The target was a WH1 domain-containing protein from Spirurina.

Target sequence: MLNASENEILYSLLGHDCISLAAGVVQLLRADPHNARVWTRAHVGVVSLVKDYPKRSYFLRLYEIFKNKFVWEQMLYKNFRVSSTATCPNLLTFEGDECMYGLNFSDREEAINFKAHLDKRFEQEQKTGRCN

Starting binder sequence: SADYAANAKPGSPEARLQLRAMNGVVRSAAESRPPGEPLSEPFREFQRLLQETVDVAAAKRFLDANRNDPQLRRLADFLFN

The predicted pose of the binder on its target:
């Protein structure tokens, strides 16, 4: 879990019209373009599930908080969801804009909480049944 | 590449955050190994080191010193290459 100092830095980097619904320390993994069963390491940092009010969208955003850098994002498209397994609960996987990605959480409770927020959003989206 | 910055000052907030992330990688590696494969003794020693160290470079030196262990060699290549 992020401590108070780490959260303060994260909130500063988000900007005032965005809120973090969940956060954790992760290694971002990217599937190899030539072999989707192989992970390559992309970044290490703090991931946040961000509600971005100006963009009217949710994002996964990754920050190097001690370098004050935003380094990666993924917009949550319609029907976005993550997968995990019982044997590897700290690894959340999903199809991103470029490839399969993995969020390898440092802390099990961070991973559980992060996934719970994503699942809640997915369930709310399915419950409203919006199709336009 | 985003190295686990071995040059991060020992005990700094950045070093501690990177060691937390490194622990996640080590846990994932242990969980993804072939069924029935035990963790090697050097691997378990590395897990203990990560519980205690404040220095990313110390973790790297341990991995370099244990290149003969296949499990730690794979970790070293993933973490620092």
């Amino acid at each position: 879990m992020l401590n108070a100092s780490e959260n303060e830095i994260l909130y500063s980097l988000l900007g005032h019209d965005c809120i973090s619904l969940a956060a954790g320390v992760v290694q971002l993994l990217r599937a190899d373009p030539h072999n989707a069963r192989v992970w390559t390491r992309a970044h290490v940092g703090v991931v946040s599930l961000v509600k971005d009010y100006p963009k009217r969208s949710y994002f996964l955003r990754l920050y190097e908080i001690f370098k004050n850098k935003f380094v990666w994002e993924q917009m949550l498209y319609k029907n976005f969801r993550v997968s995990s397994t019982a044997t590897c609960p700290n690894l959340l996987t999903f199809e991103g804009d470029e490839c399969m990605y993995g969020l390898n959480f440092s802390d099990r409770e961070e991973a559980i909480n992060f996934k719970a927020h994503l699942d809640k959003r997915f369930e709310q989206e399915q419950k409203t049944g919006r199709c336009n | 590449s985003a190295d686990y910055a071995a040059n991060a000052k020992p005990g700094s907030p950045e070093a501690r955050l990177q060691l937390r992330a490194m622990n996640g990688v080590v846990r994932s590696a242990a969980e993804s190994r072939p069924p029935g494969e035990p963790l090697s003794e050097p691997f378990r020693e590395f897990q203990r080191l990560l519980q205690e160290t404040v220095d990313v470079a110390a973790a790297k030196r341990f991995l370099d010193a244990n290149r003969n262990d296949p499990q730690l060699r794979r970790l070293a290549d993933f973490l620092f290459n």

All structures and effects on binding described here were inferred by computation, not observed experimentally.

## Candidate 1

The binder swaps p.Asp3Ser/p.Ala21Pro/p.Met22Leu/p.Leu79Val were predicted to destabilize the complex relative to the parent sequence, the best design so far. Ser3 lay against target Ala42, giving up a salt bridge to target Arg41, and Val79 moved a backbone hydrogen bond from that arginine to target Gln27. Pro21 packed more closely than alanine, but may have strained helix 2, whose Val25 and Arg27 lost their contacts. Position 22 stayed unengaged.

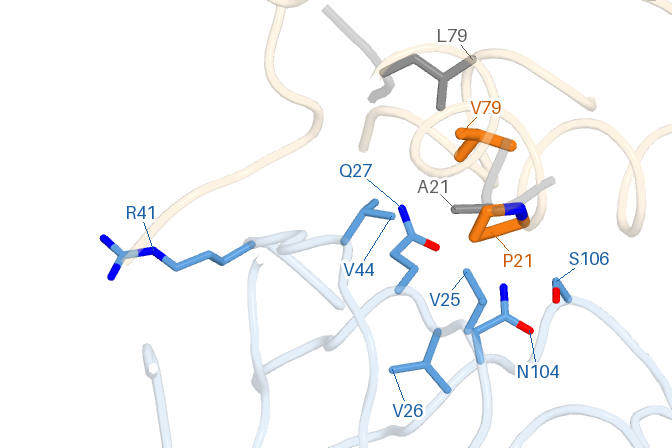
Swaps p.Ala21Pro/p.Leu79Val near target Val25, Gln27 and Arg41, with old side chains gray, new ones orange and target residues blue. The close-ups each come from a single predicted structure, whose polar contacts are dashed; the text counts only contacts that most of the models share.

## Candidate 2

With p.Ala2Val/p.Tyr4Leu/p.Val25Ser/p.Glu31Trp, the complex was predicted to be greatly destabilized, and the binder could not be placed reliably. In the parent sequence, Tyr4 rested on target Val44 and Val25 on target Gln27, while Ala2 and Glu31 only grazed the surface. Reduced nonpolar packing was a possible cause, though no swap was isolated.

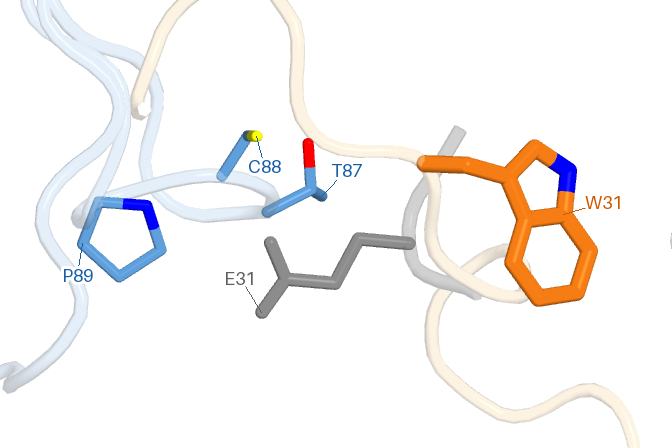
Swap p.Glu31Trp, overlaid on the parent pose, beside target Thr87, Cys88 and Pro89.

## Candidate 3

The pair p.Arg20Lys/p.Phe78Ile was predicted to be harmful. Lys20 exchanged a salt bridge with target Glu6 for contacts with target Met1 and Val25. In helix 5, Ile78 made a backbone hydrogen bond to target Gln27 but lacked the ring's packing against target Gln27, Leu29 and Arg41, perhaps because a smaller, branched side chain covered less surface.

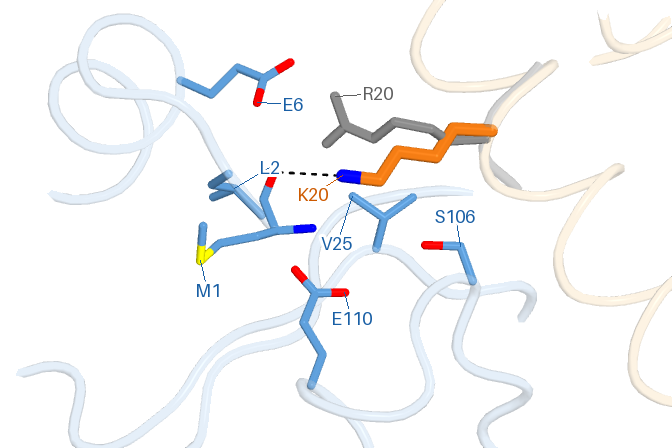
Swap p.Arg20Lys near target Met1, Glu6 and Val25.

## Candidate 4

Severe destabilization was predicted for p.Tyr4His/p.Arg20Gln/p.Ala21Phe/p.Arg27Gln, which yielded no dependable pose. The swaps removed side chains that had engaged target Val44, Glu6 and the Ser106 backbone. They also put a bulky ring where binder Ala21 had sat close to the target, so crowding may have contributed.

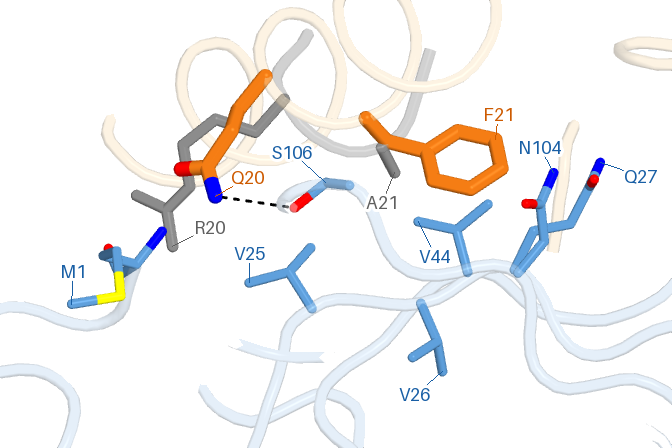
Swaps p.Ala21Phe/p.Arg20Gln near target Val25, Val44 and Ser106.

## Candidate 5

On its own, p.Phe78Tyr was predicted to be harmless, leaving stability essentially unchanged. Tyrosine still packed against target Leu29, although phenylalanine's contacts with target Gln27 and Arg41 disappeared. The site apparently tolerated another six-membered aromatic ring, but the hydroxyl brought no advantage, and Phe78 was retained.

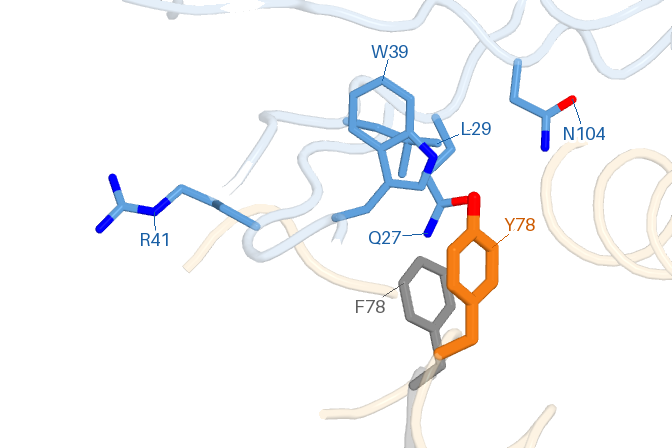
Swap p.Phe78Tyr among target Gln27, Leu29 and Arg41.

## Candidate 6

The combination p.Arg20Tyr/p.Ala21Ser/p.Glu31Asp/p.Leu79Asn was predicted to be very harmful, and its position on the target was uncertain. Previously, Arg20 had paired with target Glu6 and the Leu79 backbone had bonded to target Arg41, whereas Ala21 and Glu31 made only glancing contact. These contacts did not reveal which swap mattered.

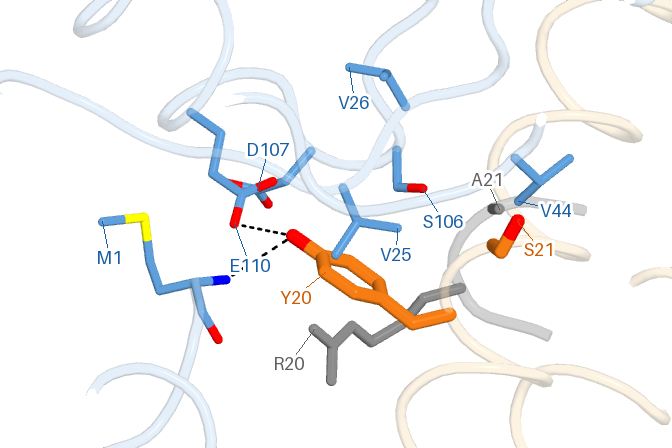
Swaps p.Arg20Tyr/p.Ala21Ser near target Met1, Val25 and Ser106.

## Candidate 7

Although conservative, p.Leu17Ile was predicted to destabilize the complex. Leucine in helix 2 had fitted against a hydrophobic patch formed by target Val25, Ile65 and Phe66. Isoleucine, which branches nearer the backbone, no longer reached Ile65. Shape therefore seemed to matter here, and a new salt bridge between binder Arg20 and target Glu110 did not compensate.

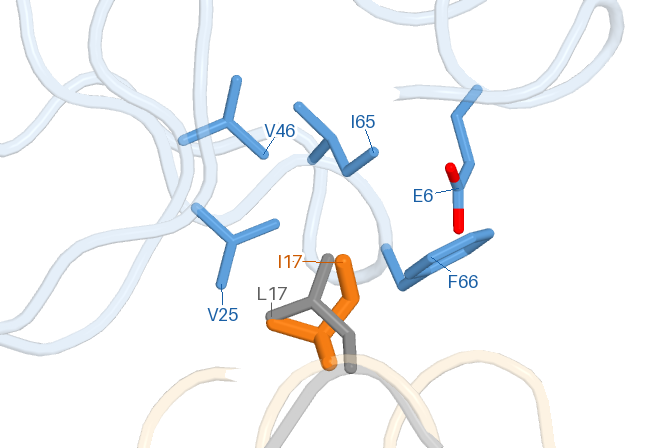
Swap p.Leu17Ile against target Val25, Ile65 and Phe66.

## Candidate 8

Introducing p.Tyr4Lys/p.Pro13Tyr was predicted to destabilize the complex sharply, leaving no credible binding arrangement. Tyr4 had covered target Val44, and Pro13 had leaned on target Phe66. A charge at the first nonpolar contact or extra bulk at the second could have been responsible.

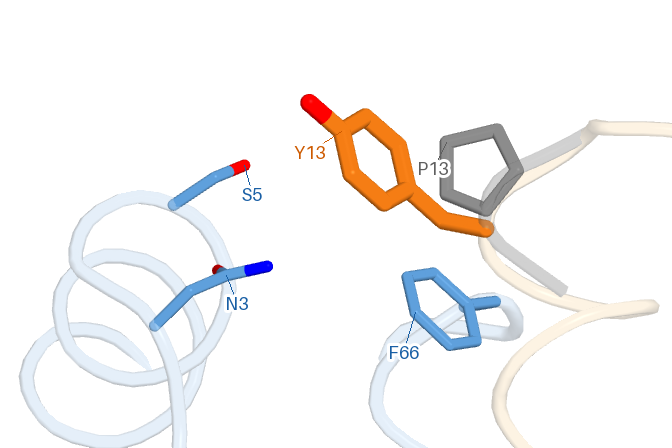
Swap p.Pro13Tyr near target Asn3, Ser5 and Phe66.

## Candidate 9

The single swap p.Gly24Gln was predicted to be harmful. Glycine had only skimmed target Asn104, Phe105 and Ser106. Glutamine hydrogen-bonded to target Asn90 and packed against Asn90 and Ser106, but binder Arg27 lost its bond to the Ser106 backbone. Despite its new contacts, the longer side chain may have hindered the close approach of helix 2.

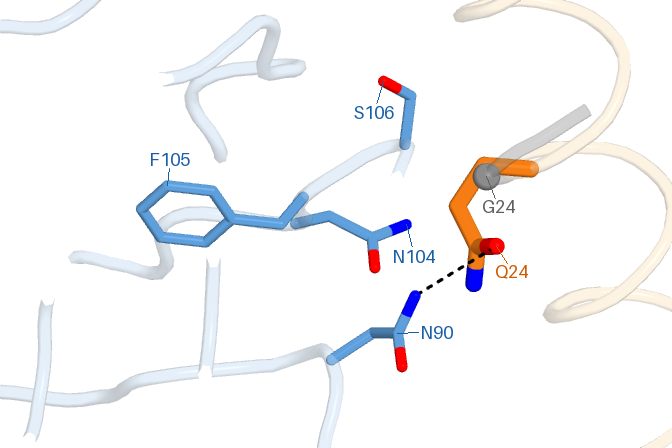
Swap p.Gly24Gln near target Asn90, Asn104 and Ser106.

## Candidate 10

For p.Ala21Glu/p.Phe78Met, the prediction was a less stable complex, with no trustworthy pose. Glu21 put a charge where alanine had bordered target Val25 and Val44, and Met78 replaced the ring that had lain against target Gln27, Leu29 and Arg41. Either might have weakened the packing.

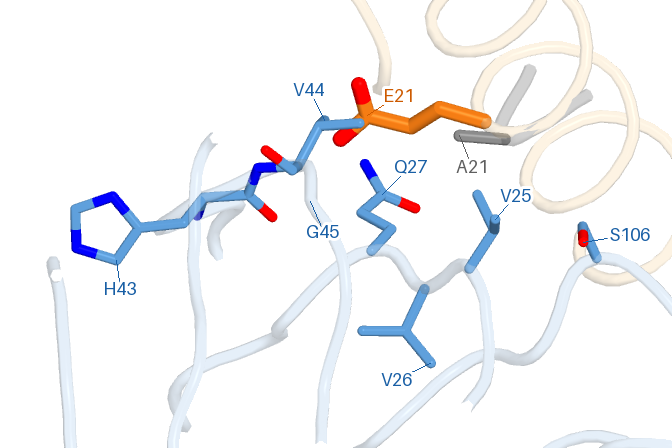
Swap p.Ala21Glu, overlaid on the parent pose, near target Val25, Val44 and Ser106.

## Candidate 11

Together, p.Asp3Ser/p.Asp77Asn were predicted to stabilize the complex, and this candidate became the parent sequence. Ser3 packed against target Arg41 instead of forming a salt bridge, and position 77, previously unengaged, made a backbone hydrogen bond to the same arginine. Binder Arg20 also bonded to the target Met1 backbone. The Asp3 salt bridge thus appeared dispensable, though neither swap could be credited alone.

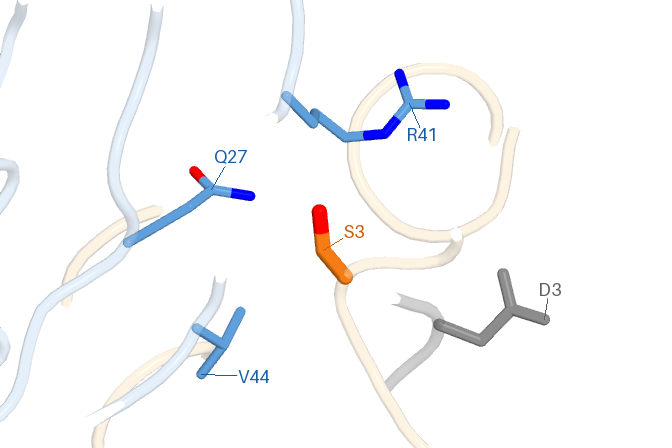
Swap p.Asp3Ser near target Gln27, Arg41 and Val44.

## Candidate 12

The set p.Tyr4Arg/p.Arg20Gln/p.Ala21Gln/p.Phe78His was predicted to be highly harmful, and no convincing pose emerged. Charged or polar residues replaced Tyr4 and Ala21 beside target Val44, and Phe78 beside target Leu29, plausibly a poor match for those nonpolar groups. The arginine that had contacted target Met1, Glu6 and Val25 was also removed.

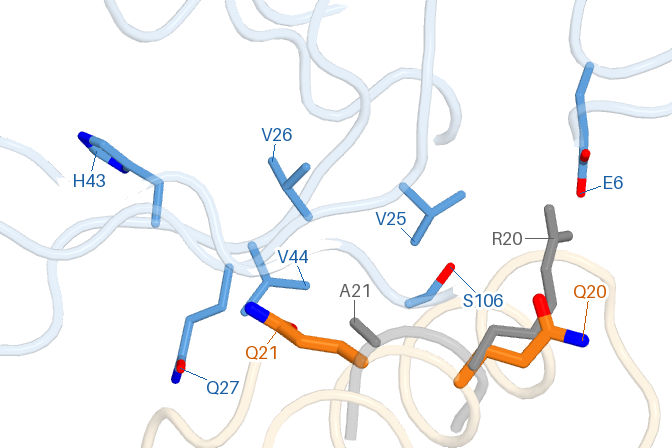
Swaps p.Arg20Gln/p.Ala21Gln, overlaid on the parent pose, near target Glu6, Val25 and Val44.

## Candidate 13

A large loss of stability was predicted for p.Tyr4Ile/p.Arg20Asn/p.Phe78Tyr/p.Leu79Ile, with the binder's placement unresolved. Positions 4, 20 and 78 had engaged target Val44, Glu6 and Leu29, respectively, while Leu79 had brushed target Arg41. Tyr78 had been tolerated alone, which suggested a cause in the other swaps or their combination.

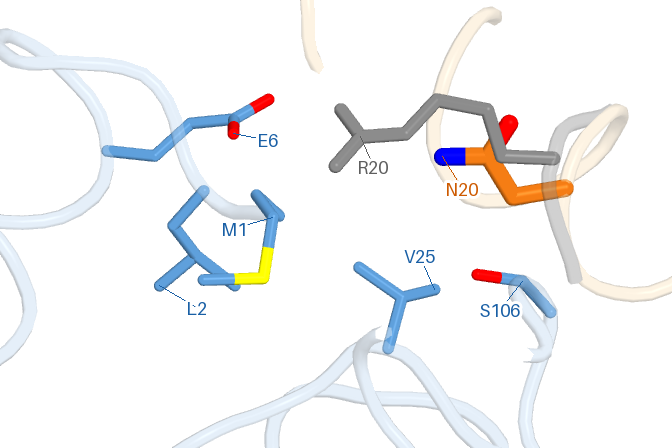
Swap p.Arg20Asn, overlaid on the parent pose, near target Met1, Glu6 and Val25.

## Candidate 14

The swaps p.Val25Phe/p.Glu31Gln/p.Arg74Lys/p.Asn77Pro were predicted to be helpful and were carried forward into the parent sequence. Whereas binder Val25 had packed only against target Gln27, phenylalanine spread across target Val26, Gln27, Phe105 and Ser106. Gln31 gave up a salt bridge with target Arg108, Pro77 lost the bond to target Arg41, and position 74 remained unengaged.

The pose shifted, with the Phe78 backbone bond moving from target Arg41 to Gln27 and binder Ala21 settling against target Val25. Broader aromatic packing may have outweighed the lost polar contacts, although Phe25 was not tested alone.

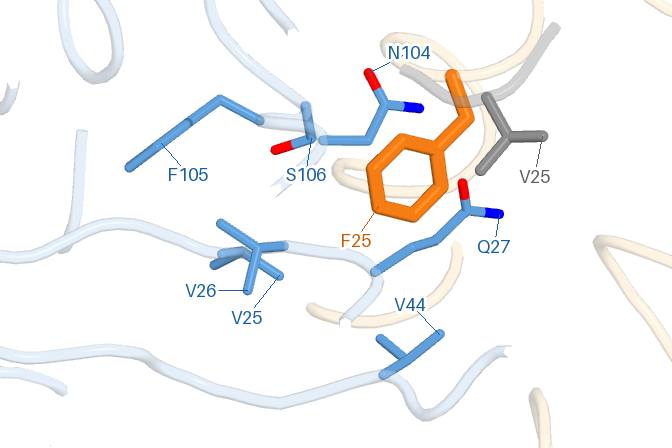
Swap p.Val25Phe against target Val26, Gln27, Phe105 and Ser106.

## Candidate 15

Destabilization of the complex was predicted for p.Pro13Asn. Like proline, asparagine packed against target Phe66. Elsewhere, binder Ala21 lost contact with target Val25, while Arg27 and Phe78 gained contacts with target Ser106 and Trp39. These mixed changes offered no clear explanation, but a rigid, nonpolar proline may have better suited both the start of helix 2 and the aromatic partner.

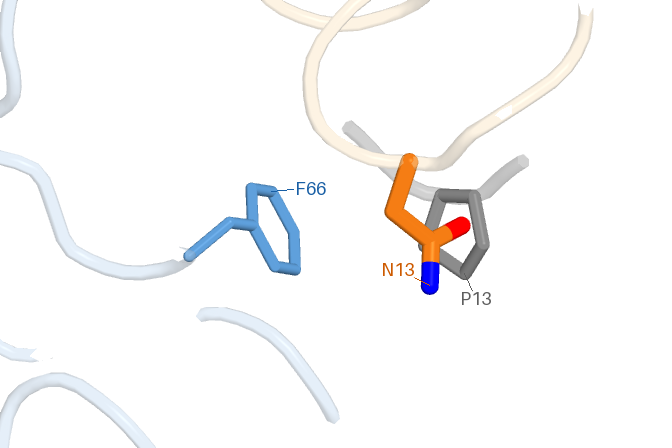
Swap p.Pro13Asn beside target Phe66.

## Candidate 16

Made alone, p.Arg20Asn was predicted to stabilize the complex greatly, and it entered the parent sequence. Asn20 made no persistent target contact, but binder Arg16, one helical turn away, took over the salt bridge with target Glu6. Binder Phe78 gained packing on target Ala42, and Asn81 hydrogen-bonded to target His43, while Tyr4 and Leu17 left target Val44 and Val25, respectively.

The shorter side chain probably allowed the binder to reseat. Its very different showing in candidate 13 suggested that the benefit depended on the surrounding sequence.

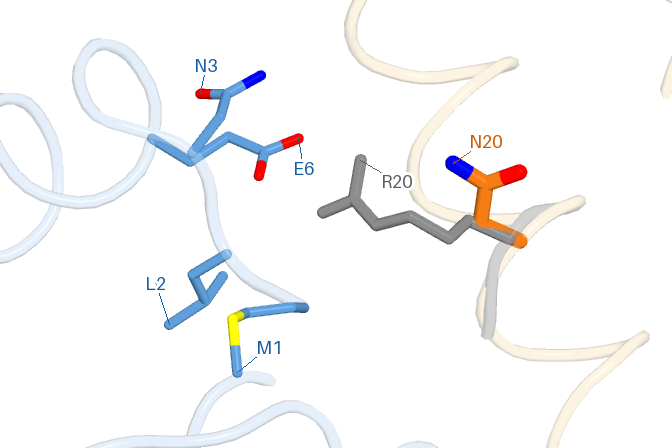
Swap p.Arg20Asn near target Met1, Leu2, Asn3 and Glu6.

## What the predictions favored

Candidate 16 was the best design, predicted to form a far more stable complex than the starting binder, with a confidently modelled interface. It carried p.Asp3Ser/p.Arg20Asn/p.Val25Phe/p.Glu31Gln/p.Arg74Lys/p.Asp77Pro.

Final binder sequence: SASYAANAKPGSPEARLQLNAMNGFVRSAAQSRPPGEPLSEPFREFQRLLQETVDVAAAKRFLDANRNDPQLRKLAPFLFN

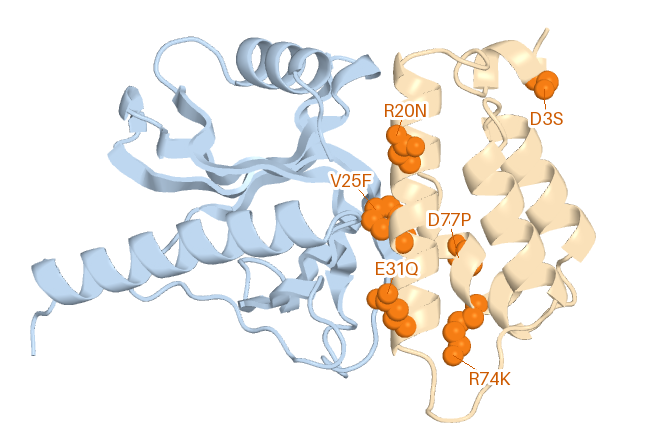
The final complex, with the target pale blue, the binder pale orange and side chains differing from the start as orange spheres.

The predictions favored an interface carried by helix 2 and the binder's C-terminal end. Nonpolar Pro13 and Leu17 covered target Phe66, with leucine also reaching Ile65. An aromatic ring at binder position 25 spanned target Val26, Gln27, Val44, Phe105 and Ser106, and another at 78 lay against target Arg41 and Ala42. Around this packing, acidic Glu14 and basic Arg16 paired with target Lys67 and Glu6, while polar Ser28 and Asn81 hydrogen-bonded to target Asn90 and His43. In this setting, a short, neutral residue was preferred at binder position 20.

The clearest swaps to avoid were asparagine at 13, isoleucine at 17 and glutamine at 24, each predicted to be harmful alone. Replacing Tyr4 or Ala21, or putting isoleucine, methionine or histidine at 78, also fared poorly, but was tested only alongside other swaps and so supported weaker conclusions.